# Nanobody replacements against a RelE/StbE family toxin

The target is a type II toxin-antitoxin system mRNA interferase toxin of the RelE/StbE family, from Candidatus Nomurabacteria.

Target sequence: MKIIPGKKFEKKVAKLPLVVQKALSSKLIIFVSNPFAVVLNNHQLHREKKQYRSINITADYRILYEQYDEDTVRLIDIDTHSNLY

Starting nanobody, numbered sequentially: QVQLQESGGGLVQAGDSLRLSCAASGRVNGIYIMGWFRQAPGKEREFVAASGGYEVYSDSVKGRFTISRNNAKNTVYLQMNSLKPEDTAVYYCVALIRELQSDGDTYEFRSYWGQGTQVTVSS

Predicted structure:
Amino acid sequence: MKIIPGKKFEKKVAKLPLVVQKALSSKLIIFVSNPFAVVLNNHQLHREKKQYRSINITADYRILYEQYDEDTVRLIDIDTHSNLY
Amino acid sequence: QVQLQESGGGLVQAGDSLRLSCAASGRVNGIYIMGWFRQAPGKEREFVAASGGYEVYSDSVKGRFTISRNNAKNTVYLQMNSLKPEDTAVYYCVALIRELQSDGDTYEFRSYWGQGTQVTVSS
């Protein structure tokens, strides 16, 4: 699997709380192992964001990503679910 | 490309220690995250530990296992103390490695997996 971090995602990661940065490391490795692992709660978004999928990083934080092709994902954004949805 | 090779597995008794190693070889331009998964017979592969700037552990191994890296050797280690029969599994190394795309303007992380090393803990 290839992971392409977007500029918006990279900027936000640098400012995340430490606990979220730790969770990001484990959840990205879990994502690579199985993108649909139950802990990730991977699901498609609705309406104007239907091109994106969401995975859980912590209880509150989510990554939005786009399936670019069969083996490649683009990481679009990371924030609390209230700020993303 | 990149190859990951695990070593250090074996048969031990409950309470023993083992140290696993995983070396990345080939075209290694930068390692974002290295980690360990394990798979017991009849079970799904599960997360064990990861190192990517911070060390993170599954609840089942916290306090017993320690992940560390030697970046000069592109190698990750898993020190496994106080081993239990429940720790019996094939242990897989995984790495997210930085690669420049062919356009030279963007980069990506690509995942690589080792072949696995067997750890067996007898009671």
């Amino acid at each position: 699997m290839k992971i392409i971090p977007g500029k918006k995602f990279e900027k936000k990661v640098a400012k995340l709380p430490l606990v979220v940065q730790k969770a990001l490391s484990s959840k990205l490795i879990i994502f690579v192992s199985n993108p649909f692992a139950v802990v990730l709660n991977n699901h498609q978004l609705h309406r104007e964001k239907k091109q994106y999928r969401s995975i859980n990083i912590t209880a509150d934080y989510r990554i939005l990503y786009e399936q670019y092709d069969e083996d490649t994902v683009r990481l679009i954004d990371i924030d609390t679910h209230s700020n993303l949805y | 490309q990149v190859q990951l090779q695990e070593s250090g597995g074996g048969l031990v008794q409950a309470g023993d220690s083992l140290r696993l190693s995983c070396a990345a070889s080939g075209r290694v331009n930068g390692i974002y995250i290295m980690g360990w998964f394990r798979q017991a017979p009849g079970k799904e592969r599960e997360f064990v530990a990861a190192s990517g700037g911070y060390e993170v552990y599954s609840d089942s191994v916290k306090g017993r296992f320690t992940i560390s890296r030697n970046n000069a050797k592109n190698t990750v280690y898993l020190q496994m103390n106080s081993l239990k029969p429940e720790d019996t599994a094939v242990y897989y190394c995984v790495a997210l490695i930085r690669e420049l795309q062919s356009d030279g303007d963007t980069y990506e992380f690509r995942s690589y997996w080792g072949q696995g090393t067997q750890v067996t803990v007898s009671s």

All structures are modeled, and every binding effect drawn from them is a prediction rather than a measurement.

## CDR2 and the target's N-terminal end

G52S/Y54F is predicted to stabilize the complex with the target. In CDR2, S52 turns a marginal contact with target S25 into a hydrogen bond, while F54 keeps the tyrosine's packing against target L18, Q21 and K22. The added bond may explain the gain, though neither replacement is tested alone. This mutant becomes the parent sequence.

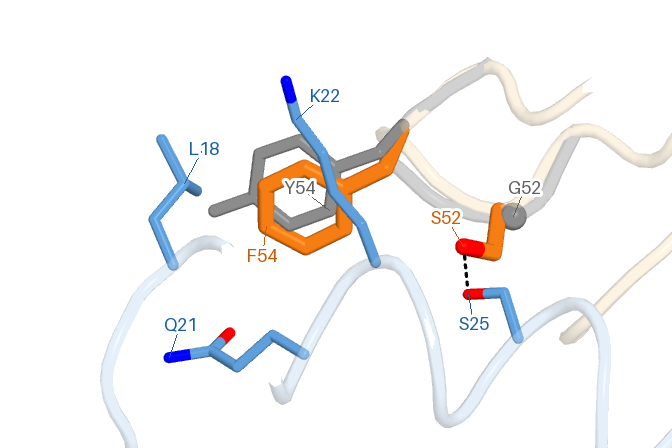
G52S/Y54F near target L18, Q21, K22 and S25, with old side chains gray, new ones orange and target residues blue. Each close-up shows one of several predicted models, with close polar atoms joined by dashes; the text follows the consensus of the predictions, so the two can differ.

Should F54Y/S111L be adopted, the target is expected to be held more weakly. Y54 adds a hydrogen bond to target Q21. In CDR3, L111 reaches target I29 and S33 but forfeits the serine's backbone and side-chain bonds to target M1, which may outweigh the added packing.

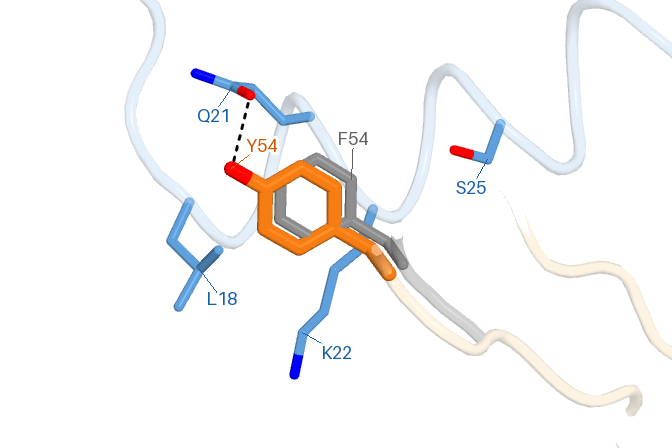
F54Y beside target L18, Q21, K22 and S25.

Applied to this binder, G53R/R110Q is predicted to be beneficial. R53 gives CDR2 a hydrogen bond to target Q21. In CDR3, Q110 removes a positive charge beside target K2 and bonds to the target M1 backbone, while binder E108 gains a salt bridge to K2. Both replacements enter the parent sequence.

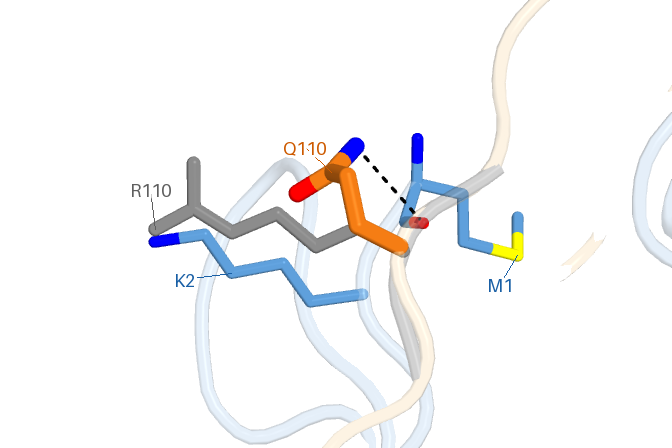
R110Q beside target M1 and K2.

## CDR1 and the charged residues of CDR3

I33T/Q110W strongly destabilizes the modeled complex. In CDR1, the smaller, more polar T33 still touches target I29 but loses S25. W110 lies against target K2 and gives up the bond to M1. Either loss could contribute.

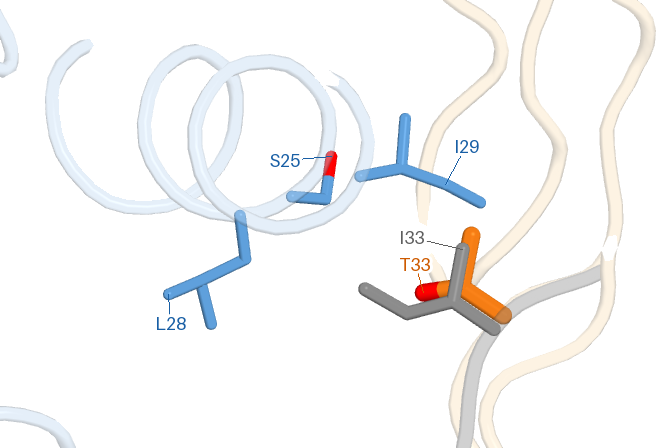
I33T beside target S25, L28 and I29.

With D105G/Q110R, the target is expected to be held about equally tightly, and the parent sequence is kept. CDR3 position 105 has no stable contact in either form. R110 trades the bond to target M1 for a like-charge approach to K2. This apparent tolerance cautions against crediting the earlier gain to Q110 alone.

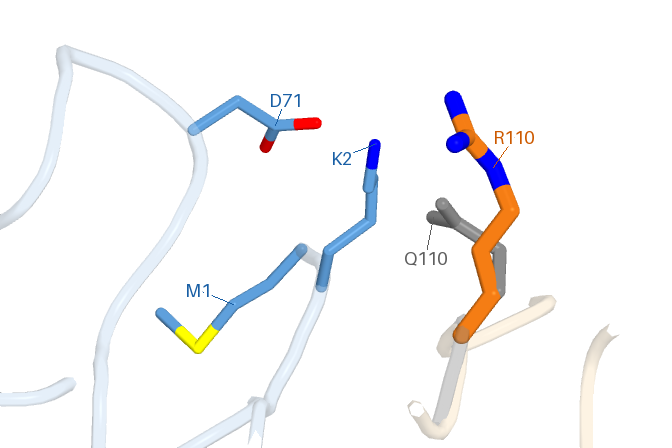
Q110R with target M1, K2 and D71.

S52P/R53G/Y107K/E108R is predicted to be detrimental to binding. CDR2 loses its hydrogen bonds to target S25 and Q21, and R108 puts a positive charge where glutamate paired with target K2. New salt bridges, from binder K107 to target E10 and binder E99 to target K2, apparently do not compensate.

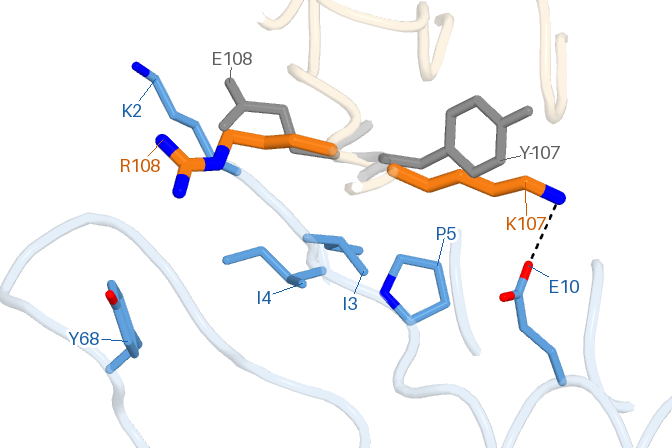
Y107K/E108R with target K2, I3, I4, P5, E10 and Y68.

## Packing along the target helix

E55W/S111F destabilizes the predicted complex. In CDR2, W55 only grazes target K22, as glutamate did. F111 keeps the backbone bond to target M1 and extends to I29 and S33, but lacks the hydroxyl that also bonded to M1. Framework W113 loses target V32, which suggests crowding.

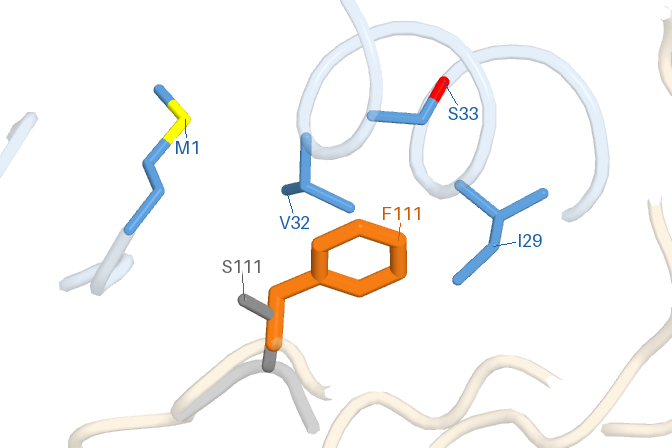
S111F with target M1, I29, V32 and S33.

Should I33L/F109L be adopted, the computed hold on the target stays about the same, so the parent sequence stands. L33 preserves isoleucine's contacts with target S25 and I29. In CDR3, L109 loses the ring's contact with target P5 but retains the backbone bond to I3, which needs no particular side chain.

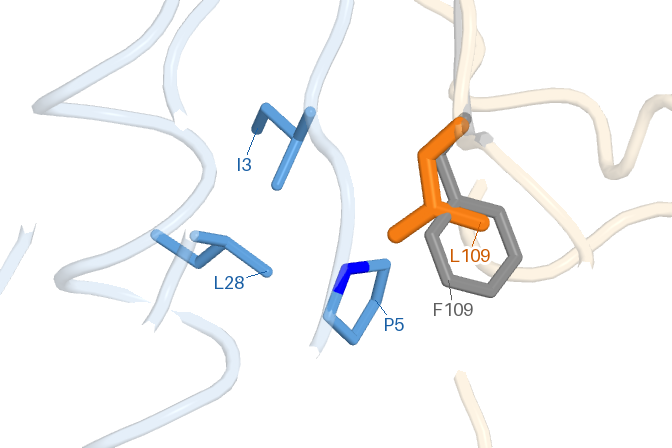
F109L with target I3, P5 and L28.

For this binder, I33S/G104L is predicted to be detrimental. CDR3 position 104 makes no lasting contact before or after. Binder S33, like threonine, keeps target I29 but loses S25, suggesting that this site needs a longer aliphatic side chain.

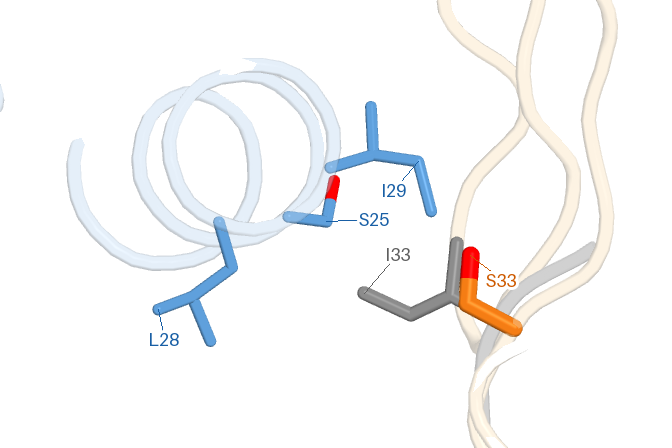
I33S beside target S25, L28 and I29.

F54G/S111K is computed to destabilize the complex markedly. G54 removes the ring that covered target Q21 and K22. K111 gains a bond to the target V32 backbone but loses the serine's side-chain bond to M1. Binder Q110 also lets go of M1, and W113 of V32, so the cost probably arises in both loops.

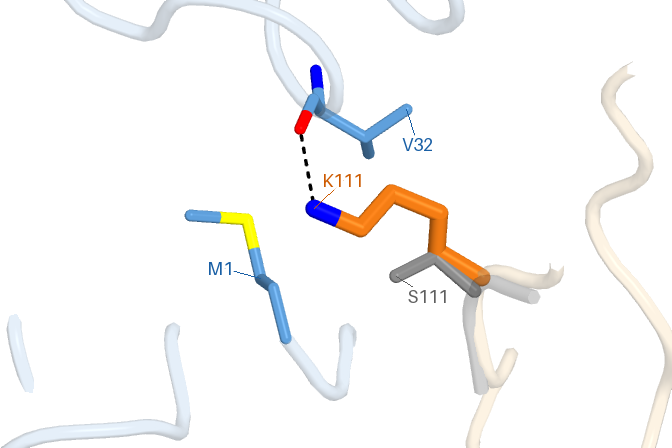
S111K beside target M1 and V32.

## Contacts around target K2, K22 and S25

With V56L/Q101D/E108V/F109L, the target is expected to be held more tightly. In CDR2, L56 keeps target K22 and shifts from S26 to S25. In CDR3, position 101, previously out of contact, takes over the salt bridge to target K2, while V108 still rests against that lysine. L109 again keeps the backbone bond to target I3. Framework F37 and F47 lose target I30, and no single replacement can be credited with the net gain. All four join the parent sequence.

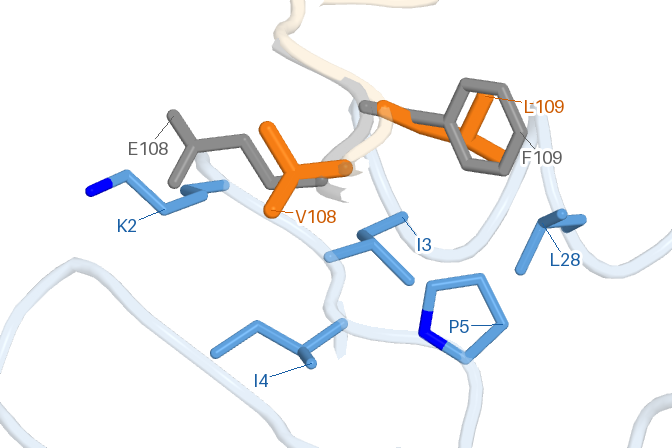
E108V/F109L with target K2, I3, I4, P5 and L28.

Y32T/F54M/L56F/S111A is predicted to be highly detrimental. T32 loses the faint CDR1 contacts with target S25 and L28, M54 retains K22 but not Q21, and F56 adds S26. A111 lacks the hydroxyl bond to target M1. Since alanine is small, crowding seems unlikely to be the whole problem at 111.

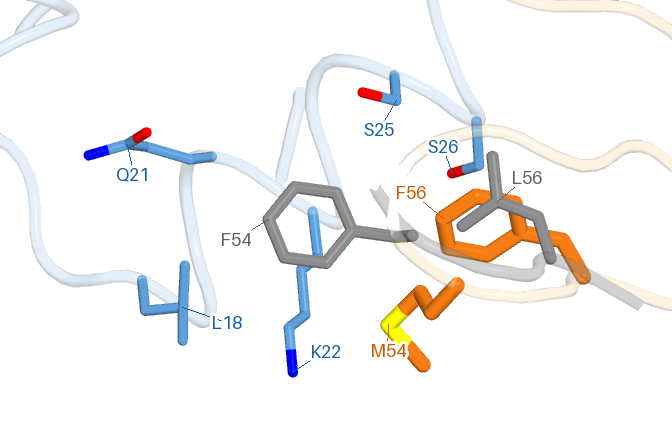
F54M/L56F with target L18, Q21, K22, S25 and S26.

Y32L/I33Y destabilizes the modeled complex. L32 only brushes target L28, and Y33 keeps target I29 but loses S25. Binder V94 also loses I29. A bulky ring appears to fit this site less well than isoleucine.

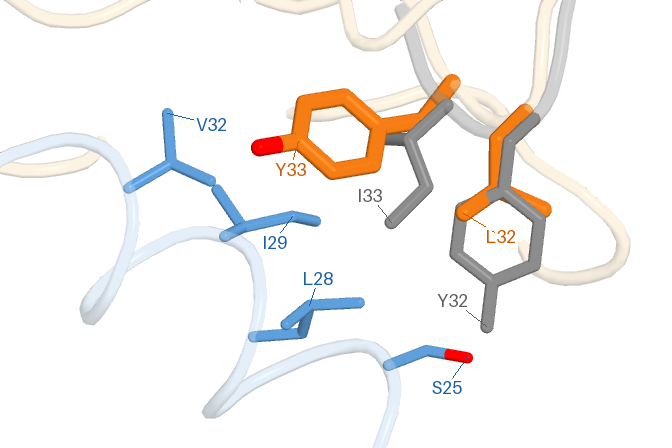
Y32L/I33Y with target S25, L28, I29 and V32.

## CDR3 anchors and the CDR2 edge

Should L109F/S111R be adopted, the target is expected to be held more weakly. F109 regains target P5. R111 bonds to the target V32 backbone, as lysine did, but sacrifices the hydroxyl bond to M1, and binder W113 loses V32. Phenylalanine was tolerated at 109 earlier, making R111 the likelier cause.

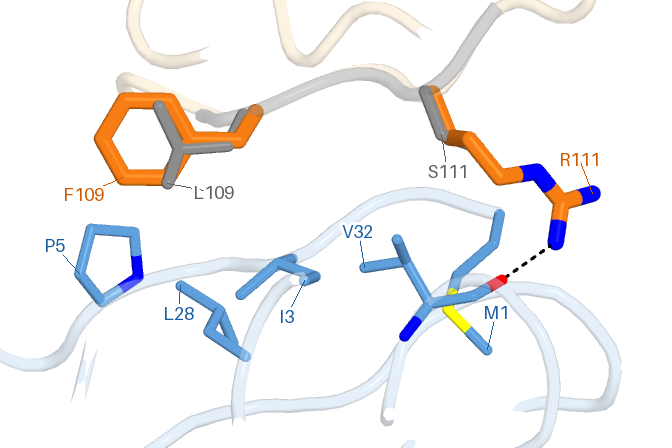
L109F/S111R with target M1, I3, P5, L28 and V32.

Applied to the parent sequence, L96S/D101G is predicted to be detrimental. S96 loses leucine's hydrophobic contact with target L28 and V32, and G101 loses the salt bridge to target K2. Both CDR3 positions fall out of contact, and their separate costs are unresolved.

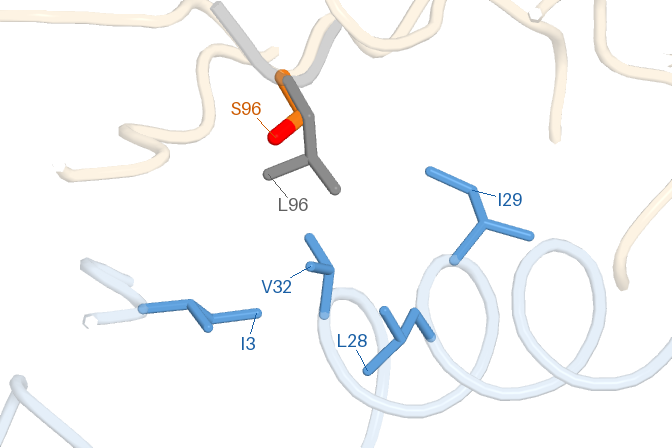
L96S with target I3, L28, I29 and V32.

L56D/L109I destabilizes the computed complex. D56 stays against target K22 and exchanges S25 for a hydrogen bond to S26, without forming a salt bridge. I109 keeps the bond to target I3 and adds P5. The contacts do not clearly explain the decline, though desolvating the carboxylate may be costly.

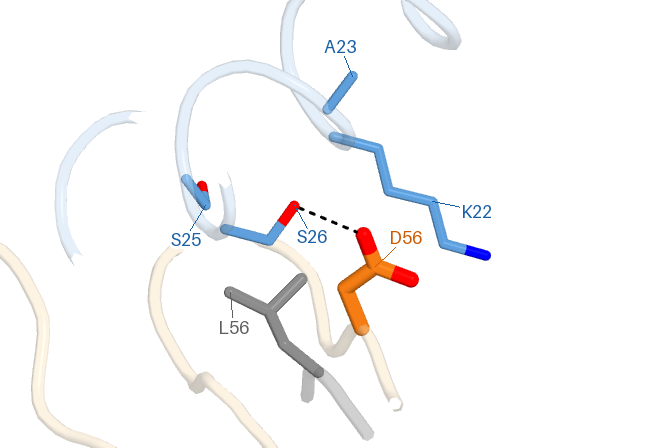
L56D with target K22, A23, S25 and S26.

## The complete interface

The best design is the last parent sequence, G52S/G53R/Y54F/V56L/Q101D/E108V/F109L/R110Q. It is predicted to bind far better than the starting nanobody, with a confidently modeled interface.

Final sequence: QVQLQESGGGLVQAGDSLRLSCAASGRVNGIYIMGWFRQAPGKEREFVAASSRFELYSDSVKGRFTISRNNAKNTVYLQMNSLKPEDTAVYYCVALIRELDSDGDTYVLQSYWGQGTQVTVSS

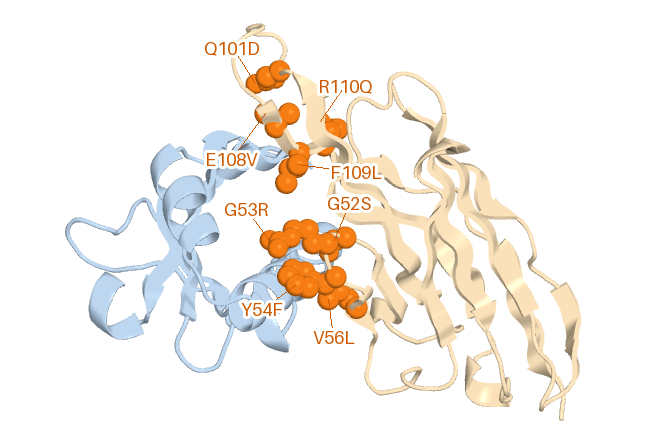
The final complex, with the target pale blue, the binder pale orange and side chains that differ from the start as orange spheres.

At the target's N-terminal end, the predictions favor backbone pairing of binder 109 with target I3 and binder 111 with target M1. Position 109 accepts leucine or phenylalanine. Position 111 appears to need serine: every mutant replacing it loses the hydroxyl bond and fares worse, although each carries other replacements too. Target K2 is best met by an acidic partner, here binder D101, with neutral V108 and Q110 alongside.

Along the helix, the predictions favor isoleucine or leucine at binder 33 against target S25 and I29, and leucine at 96 against target L28 and V32. Binder F37, F47, V94 and W113 complete the hydrophobic cover over target I29 to S33. In CDR2, the favored combination is a hydrogen-bonding R53, an aromatic F54 and an aliphatic L56 around target Q21, K22 and S25.

The predictions argue against small polar or bulky aromatic residues at 33, removing the ring at 54, aspartate at 56, and trading the serine at 111 for extra packing.